The target is a PqqD family protein from Parasphingorhabdus sp.

Target sequence: MQLSGSSKLMHSEDVIFSEIDGETILMDGDLEHYYGMEPVSTEIWKLMNAEISFDGLISQLVKIYEISAEQCKEDITPFLQKLYDRKMIVVAE

Starting nanobody, numbered sequentially: QVQLQESGGGLVQAGGSLRLSCAASGNKFGIGNLGWYRQAPGKEREFVAAITYYGRTNYADSVKGRFTISRDNAKNTVYLQMNSLKPEDTAVYYCASLFLDYWGQGTQVTVSS

Every structure here, and every verdict on whether binding rises, falls or holds, is computed rather than measured.

## Trial 1: G30S

Is the G30S variant predicted to be a stronger binder? No, a weaker one. In CDR1, the backbone of G30 hydrogen-bonds to target E38 and S41, whereas the serine variant cannot be placed reliably. This close approach may leave no room for a side chain. The starting design remains the parent sequence.

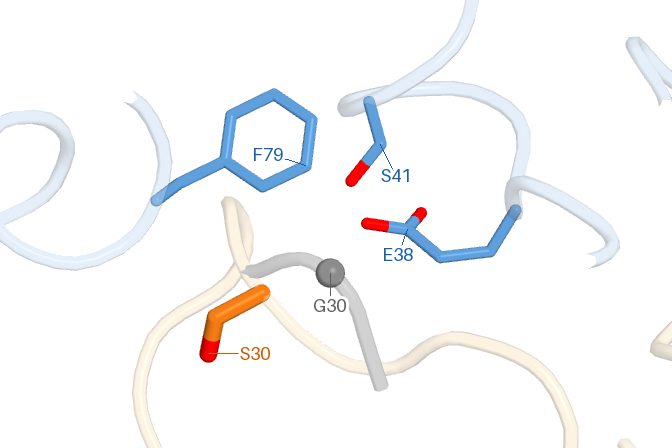
G30S near target E38, S41 and F79, with the old side chain gray, the new one orange and target residues blue. Each close-up shows one of several predicted models, with close polar atoms joined by dashes; the text counts only contacts that most of the models share.

## Trial 2: Y53R and Y54R

Is predicted binding worse or better with Y53R and Y54R? Worse. In CDR2, Y53 rests against target E38 and P39, and Y54 against target G22 and E23. With two arginines, no dependable complex emerges. The nearby acids might seem to invite positive charge, but ring packing probably matters more.

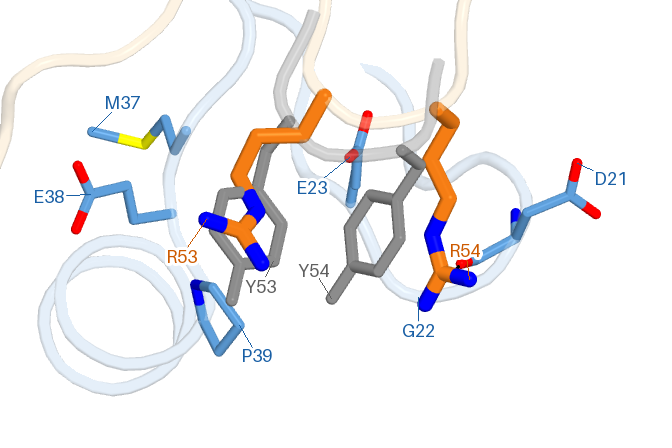
Y53R and Y54R near target G22, E23, E38 and P39.

## Trial 3: N27W and L100N

Which word fits the modelled binding with N27W and L100N, stronger or weaker? Neither; it is about equal. Tryptophan gives up N27's backbone hydrogen bond and packing at target D75, though binder K28 forms a salt bridge there. In CDR3, L100 only grazes target K82, while N100 makes a backbone hydrogen bond to it. Gains and losses may cancel, and the parent sequence stays.

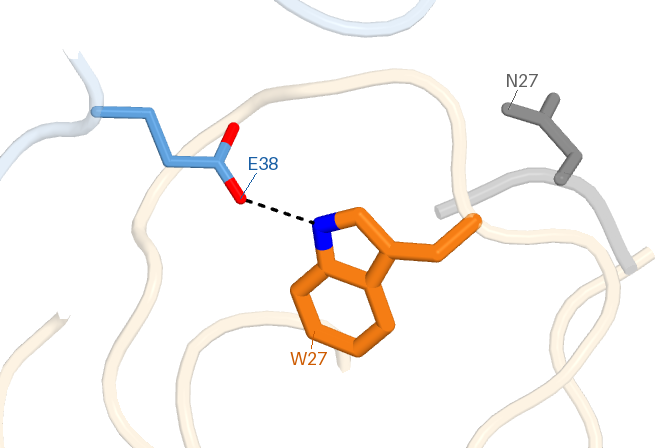
N27W near target E38, with the old binder laid onto the new pose.

## Trial 4: N33H

So if I introduce N33H, does predicted binding go down? No, it holds roughly steady. Histidine preserves this CDR1 residue's hydrogen bonds to the backbone of target Y34 and G36, and extends its packing from Y35 to both neighbors. The extra contact brings no clear benefit, so N33 stays.

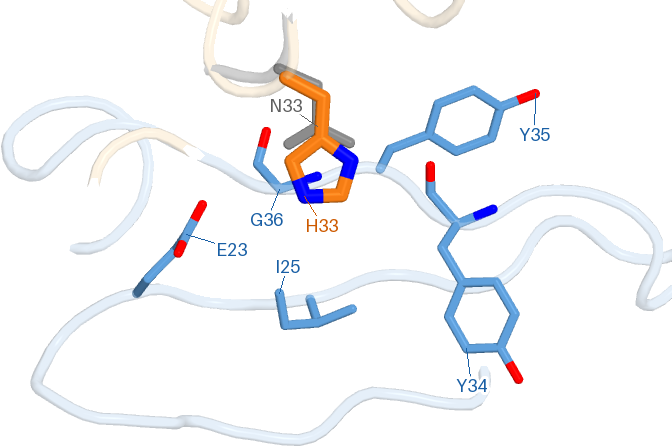
N33H beside target Y34, Y35 and G36.

## Trial 5: T52I

Is T52I predicted to be a gain-of-affinity swap? No, it reduces affinity. T52 in CDR2 touches and hydrogen-bonds to target E23, and the isoleucine variant finds no convincing placement. A larger, greasy side chain without a hydroxyl is probably a poor neighbor for that carboxylate.

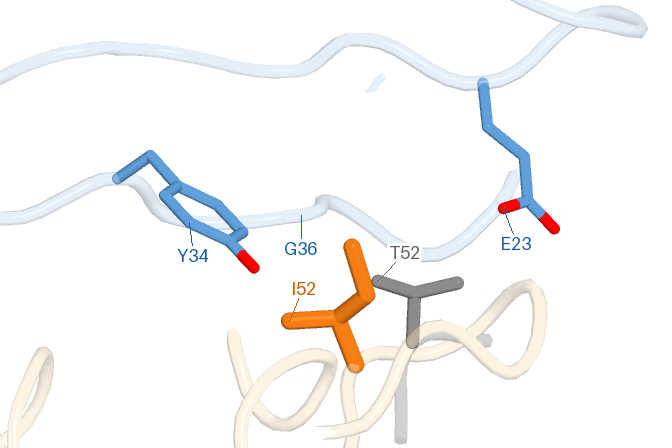
T52I near target E23, Y34 and G36.

## Trial 6: F29V and L98I

Is the variant with F29V and L98I a stronger binder in the model? Yes, much stronger. F29 lies against target V40, I44, D75 and I76, while the smaller valine meets V40 and F79. In CDR3, I98 retains leucine's backbone hydrogen bond to target R86. Binder G30 and G32 gain backbone hydrogen bonds to target Y35 and E38, respectively, and binder L100 settles against target K82. CDR1 may now sit more snugly, although neither swap can be credited alone. Both enter the parent sequence.

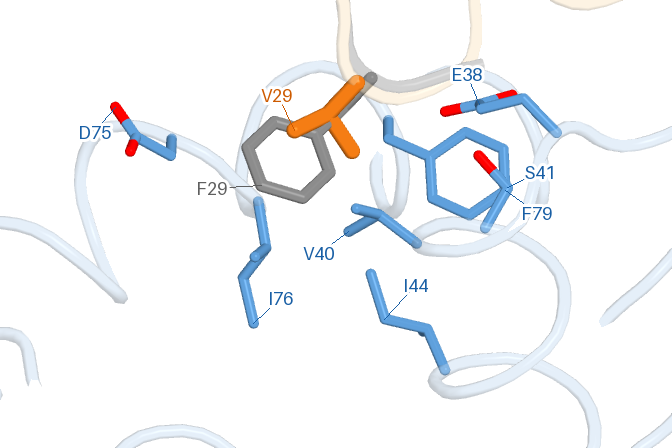
F29V among target V40, I44, D75, I76 and F79.

## Trial 7: R56Y

Is computed binding worse or better with R56Y? Better, and the swap is carried forward. R56 in CDR2 forms salt bridges with target D21 and E23, whereas tyrosine only brushes I20 and D21. Binder T52 also lets go of target E23. Binder Y54 and F99 gain packing on target G22 and M37, respectively, but the contacts do not clearly explain the improvement.

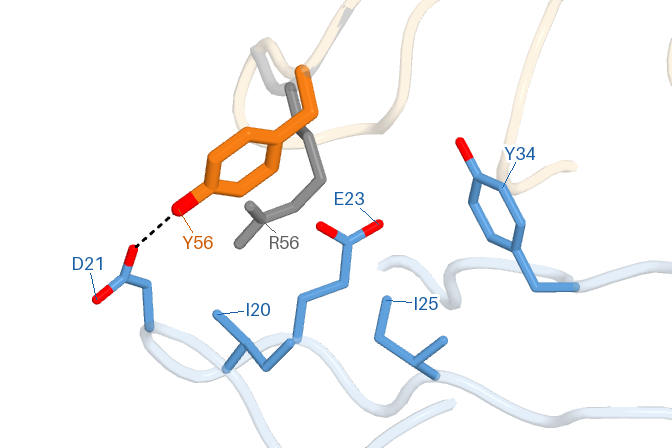
R56Y near target I20, D21 and E23.

## Trial 8: K28T and L100Q

Stronger or weaker: which describes predicted binding with K28T and L100Q? Far weaker. Binder position 28 hardly reaches target E38 with either side chain. Q100 loses L100's backbone hydrogen bond to target K82, and binder G32 loses its own to target E38. These losses may outweigh new hydrogen bonds from CDR2 to target E23.

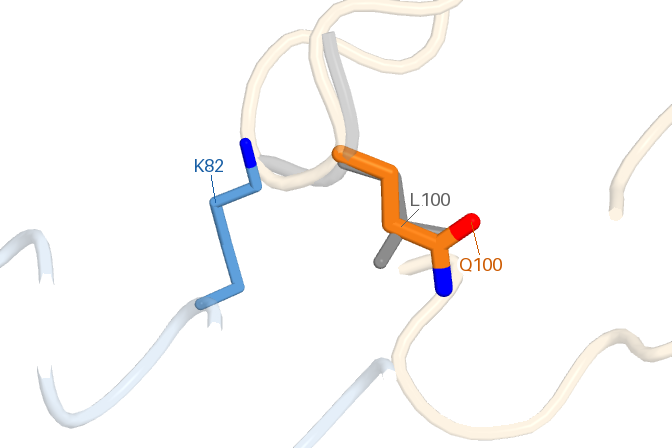
L100Q beside target K82.

## Trial 9: V29I and G30L

If I introduce V29I and G30L, does modelled binding go down? Yes, it drops sharply. V29 packs against target V40 and F79, and G30's backbone bonds to target E38 and S41, but the bulkier pair yields no trustworthy complex. Given the G30S result, crowding at position 30 is a likely cause, though isoleucine may contribute.

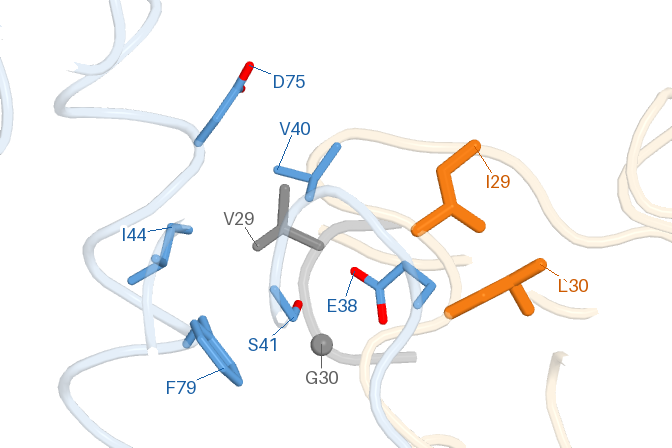
V29I and G30L near target E38, V40, S41 and F79, with the variant laid onto the earlier design's pose.

## Trial 10: N33D and L100Q

Do N33D and L100Q bring a predicted gain in affinity? No, they reduce it greatly. Aspartate keeps N33's hydrogen bond to the backbone of target G36 but puts negative charge near target E23. Q100 again loses the backbone bond to target K82, while binder V29 leaves target V40. Charge repulsion, a looser CDR3 or both could be responsible.

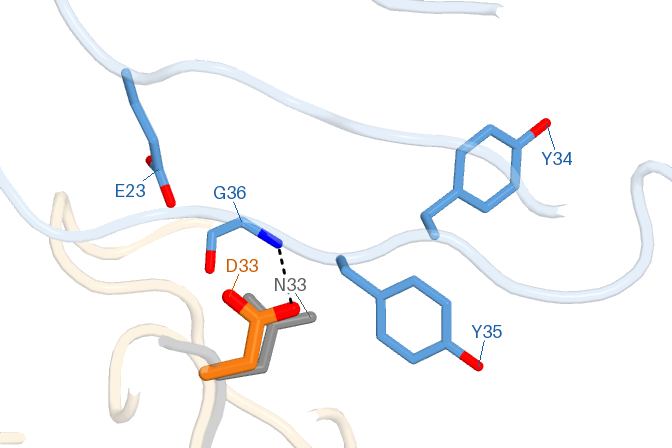
N33D near target E23, Y35 and G36.

## Trial 11: Y56R and L100Q

Is the variant with Y56R and L100Q expected to bind more strongly? No, more weakly. Replacing the lightly touching tyrosine, R56 makes a salt bridge with target E23 and hydrogen-bonds to the backbone of I20. Q100 packs against target K82 but lacks leucine's backbone bond. The packing gained in trial 7 disappears too, so either swap could carry the cost.

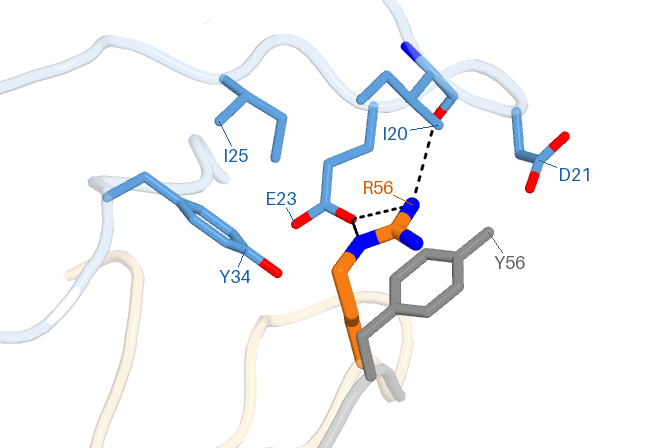
Y56R near target I20, D21 and E23.

## Trial 12: N33D and Y56R

Is predicted binding worse or better with N33D and Y56R? Better, and both join the parent sequence. D33 keeps the hydrogen bond to target G36 and adds packing and a backbone-to-backbone bond there. It still lies near target E23, but R56 now forms a salt bridge with that glutamate, perhaps easing the repulsion. Binder V29 also gains target D75, and binder F99 gains target M88. Both swaps previously lost ground alongside L100Q, which suggests that the glutamine was costly or that these two work best together.

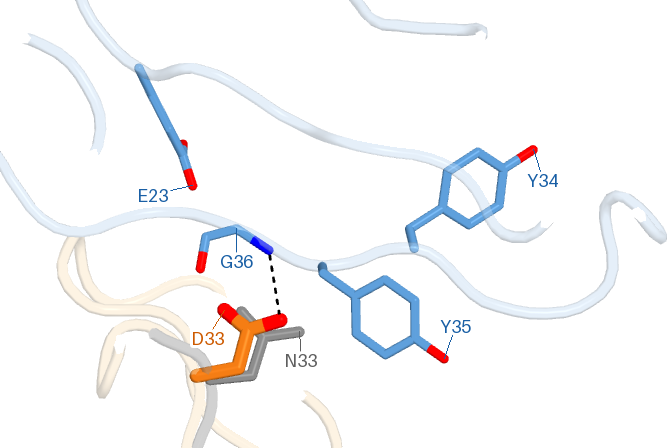
N33D beside target E23, Y34, Y35 and G36.

## Trial 13: K28T and L100Q

On this parent sequence, is computed binding with K28T and L100Q stronger or weaker? Weaker. Position 28 still makes only glancing contact with target E38. L100's packing against target K82 gives way to faint contacts with P78, F79 and K82, and binder D33 loses its backbone-to-backbone bond with target G36. Leucine's nonpolar bulk may suit the lysine's carbon chain better, though L100Q is never tested alone.

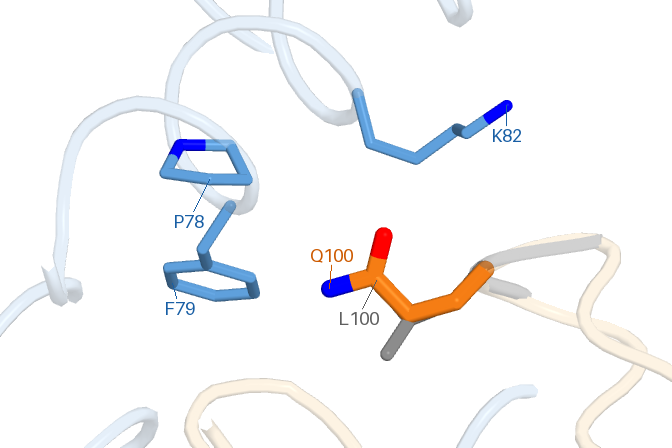
L100Q near target P78, F79 and K82.

## Trial 14: D33I and Y53W

So if I introduce D33I and Y53W, does predicted binding fall? Yes, steeply. W53 packs against target E38 and P39 just as tyrosine does. I33 touches target Y35 and G36 but forfeits the hydrogen bonds to G36. Asparagine, histidine and aspartate all bond to that backbone, making this loss the likelier cause, although the larger ring may also hurt.

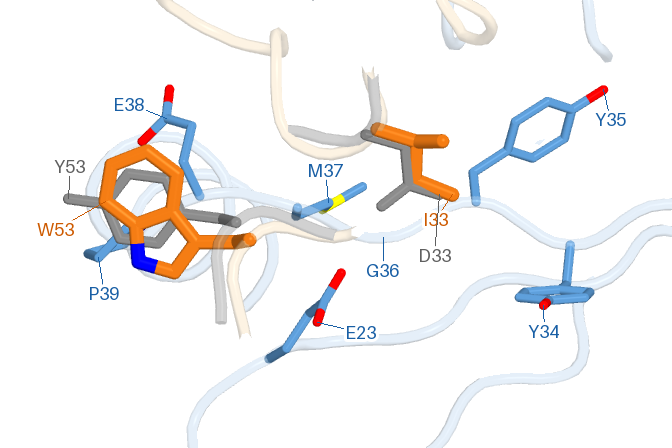
D33I and Y53W near target Y35, G36, E38 and P39.

## Trial 15: Y53R

Is Y53R a gain-of-affinity swap in the model? No, it lowers affinity substantially. Y53 lies against target E38 and P39, and arginine here is enough on its own to leave the complex uncertain. A flexible, charged chain probably cannot replace a flat ring against proline.

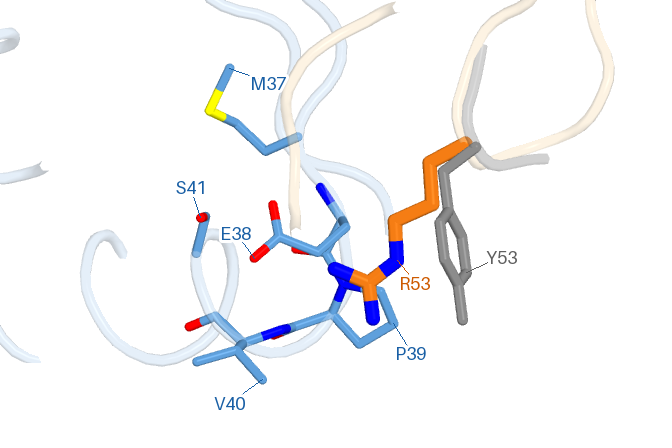
Y53R near target E38 and P39, with the variant laid onto the earlier design's pose.

## Trial 16: G32K

Is the G32K variant predicted to be a stronger binder? No, it is much weaker. G32 in CDR1 skims target G36, M37 and E38. Lysine packs against E38 without forming a salt bridge, while binder N27 detaches from target D75 and binder D33 loses its backbone-to-backbone bond with target G36. The added bulk seems to displace the loop.

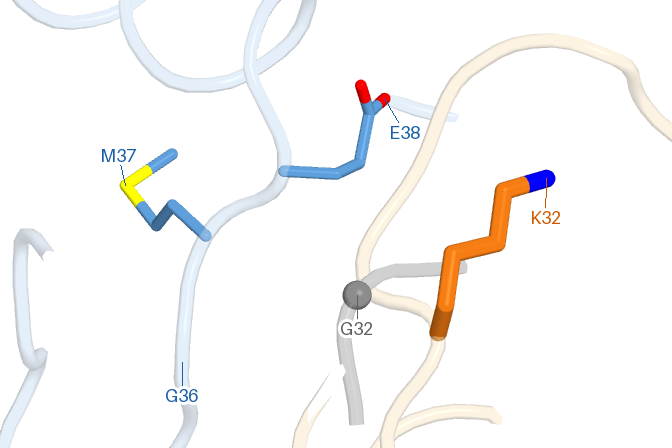
G32K beside target G36, M37 and E38.

## Trial 17: N27Y and G32S

Is modelled binding worse or better with N27Y and G32S? Much worse. The parent sequence has N27 hydrogen-bonded to the backbone of target D75 and G32 lightly touching target G36 to E38, but the variant has no reliable placement. Since tryptophan at 27 was tolerated in an earlier pair and lysine at 32 was not, suspicion falls more on the lost glycine.

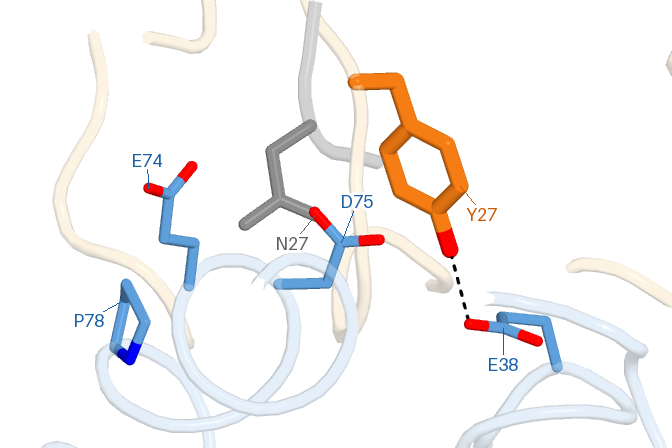
N27Y near target E74, D75 and P78.

## What does this target want from a binder?

The best design comes from trial 12 and carries F29V, N33D and L98I, with position 56 back at arginine. Its interface is confidently modelled, and it is predicted to bind far better than the starting nanobody.

Final sequence: QVQLQESGGGLVQAGGSLRLSCAASGNKVGIGDLGWYRQAPGKEREFVAAITYYGRTNYADSVKGRFTISRDNAKNTVYLQMNSLKPEDTAVYYCASIFLDYWGQGTQVTVSS

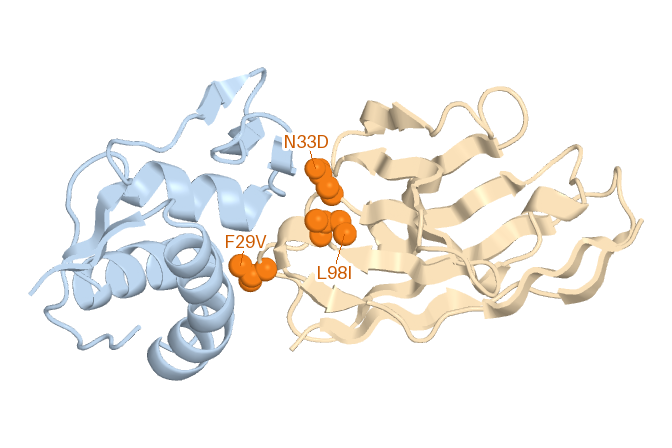
The final complex, with the target pale blue, the binder pale orange and side chains that differ from the start as orange spheres.

In CDR1, the predictions favor a compact valine at 29 against target V40 and F79, glycines at 30 and 32, and a hydrogen-bonding side chain at 33 facing the target backbone at G36. N27 supplies a bond to target D75 but appears less essential.

In CDR2, they favor a small, polar threonine at 52 and tyrosines at 53 and 54, against target P39 and E23. Position 56 depends on context: tyrosine does better with N33, while the best design pairs R56 with D33 near target E23.

In CDR3, the aromatic F99, never varied, spans target Y35, M37, F79, K82, L83, R86 and M88. Its backbone and that of I98 bond to target R86, and L100 rests against target K82.

The predictions argue against replacing either CDR1 glycine, against isoleucine at 52 and arginine at 53, and, less certainly, against isoleucine at 33 and glutamine at 100. Nearby acids do not guarantee a reward for positive charge, and preserving the close backbone fit appears to matter more.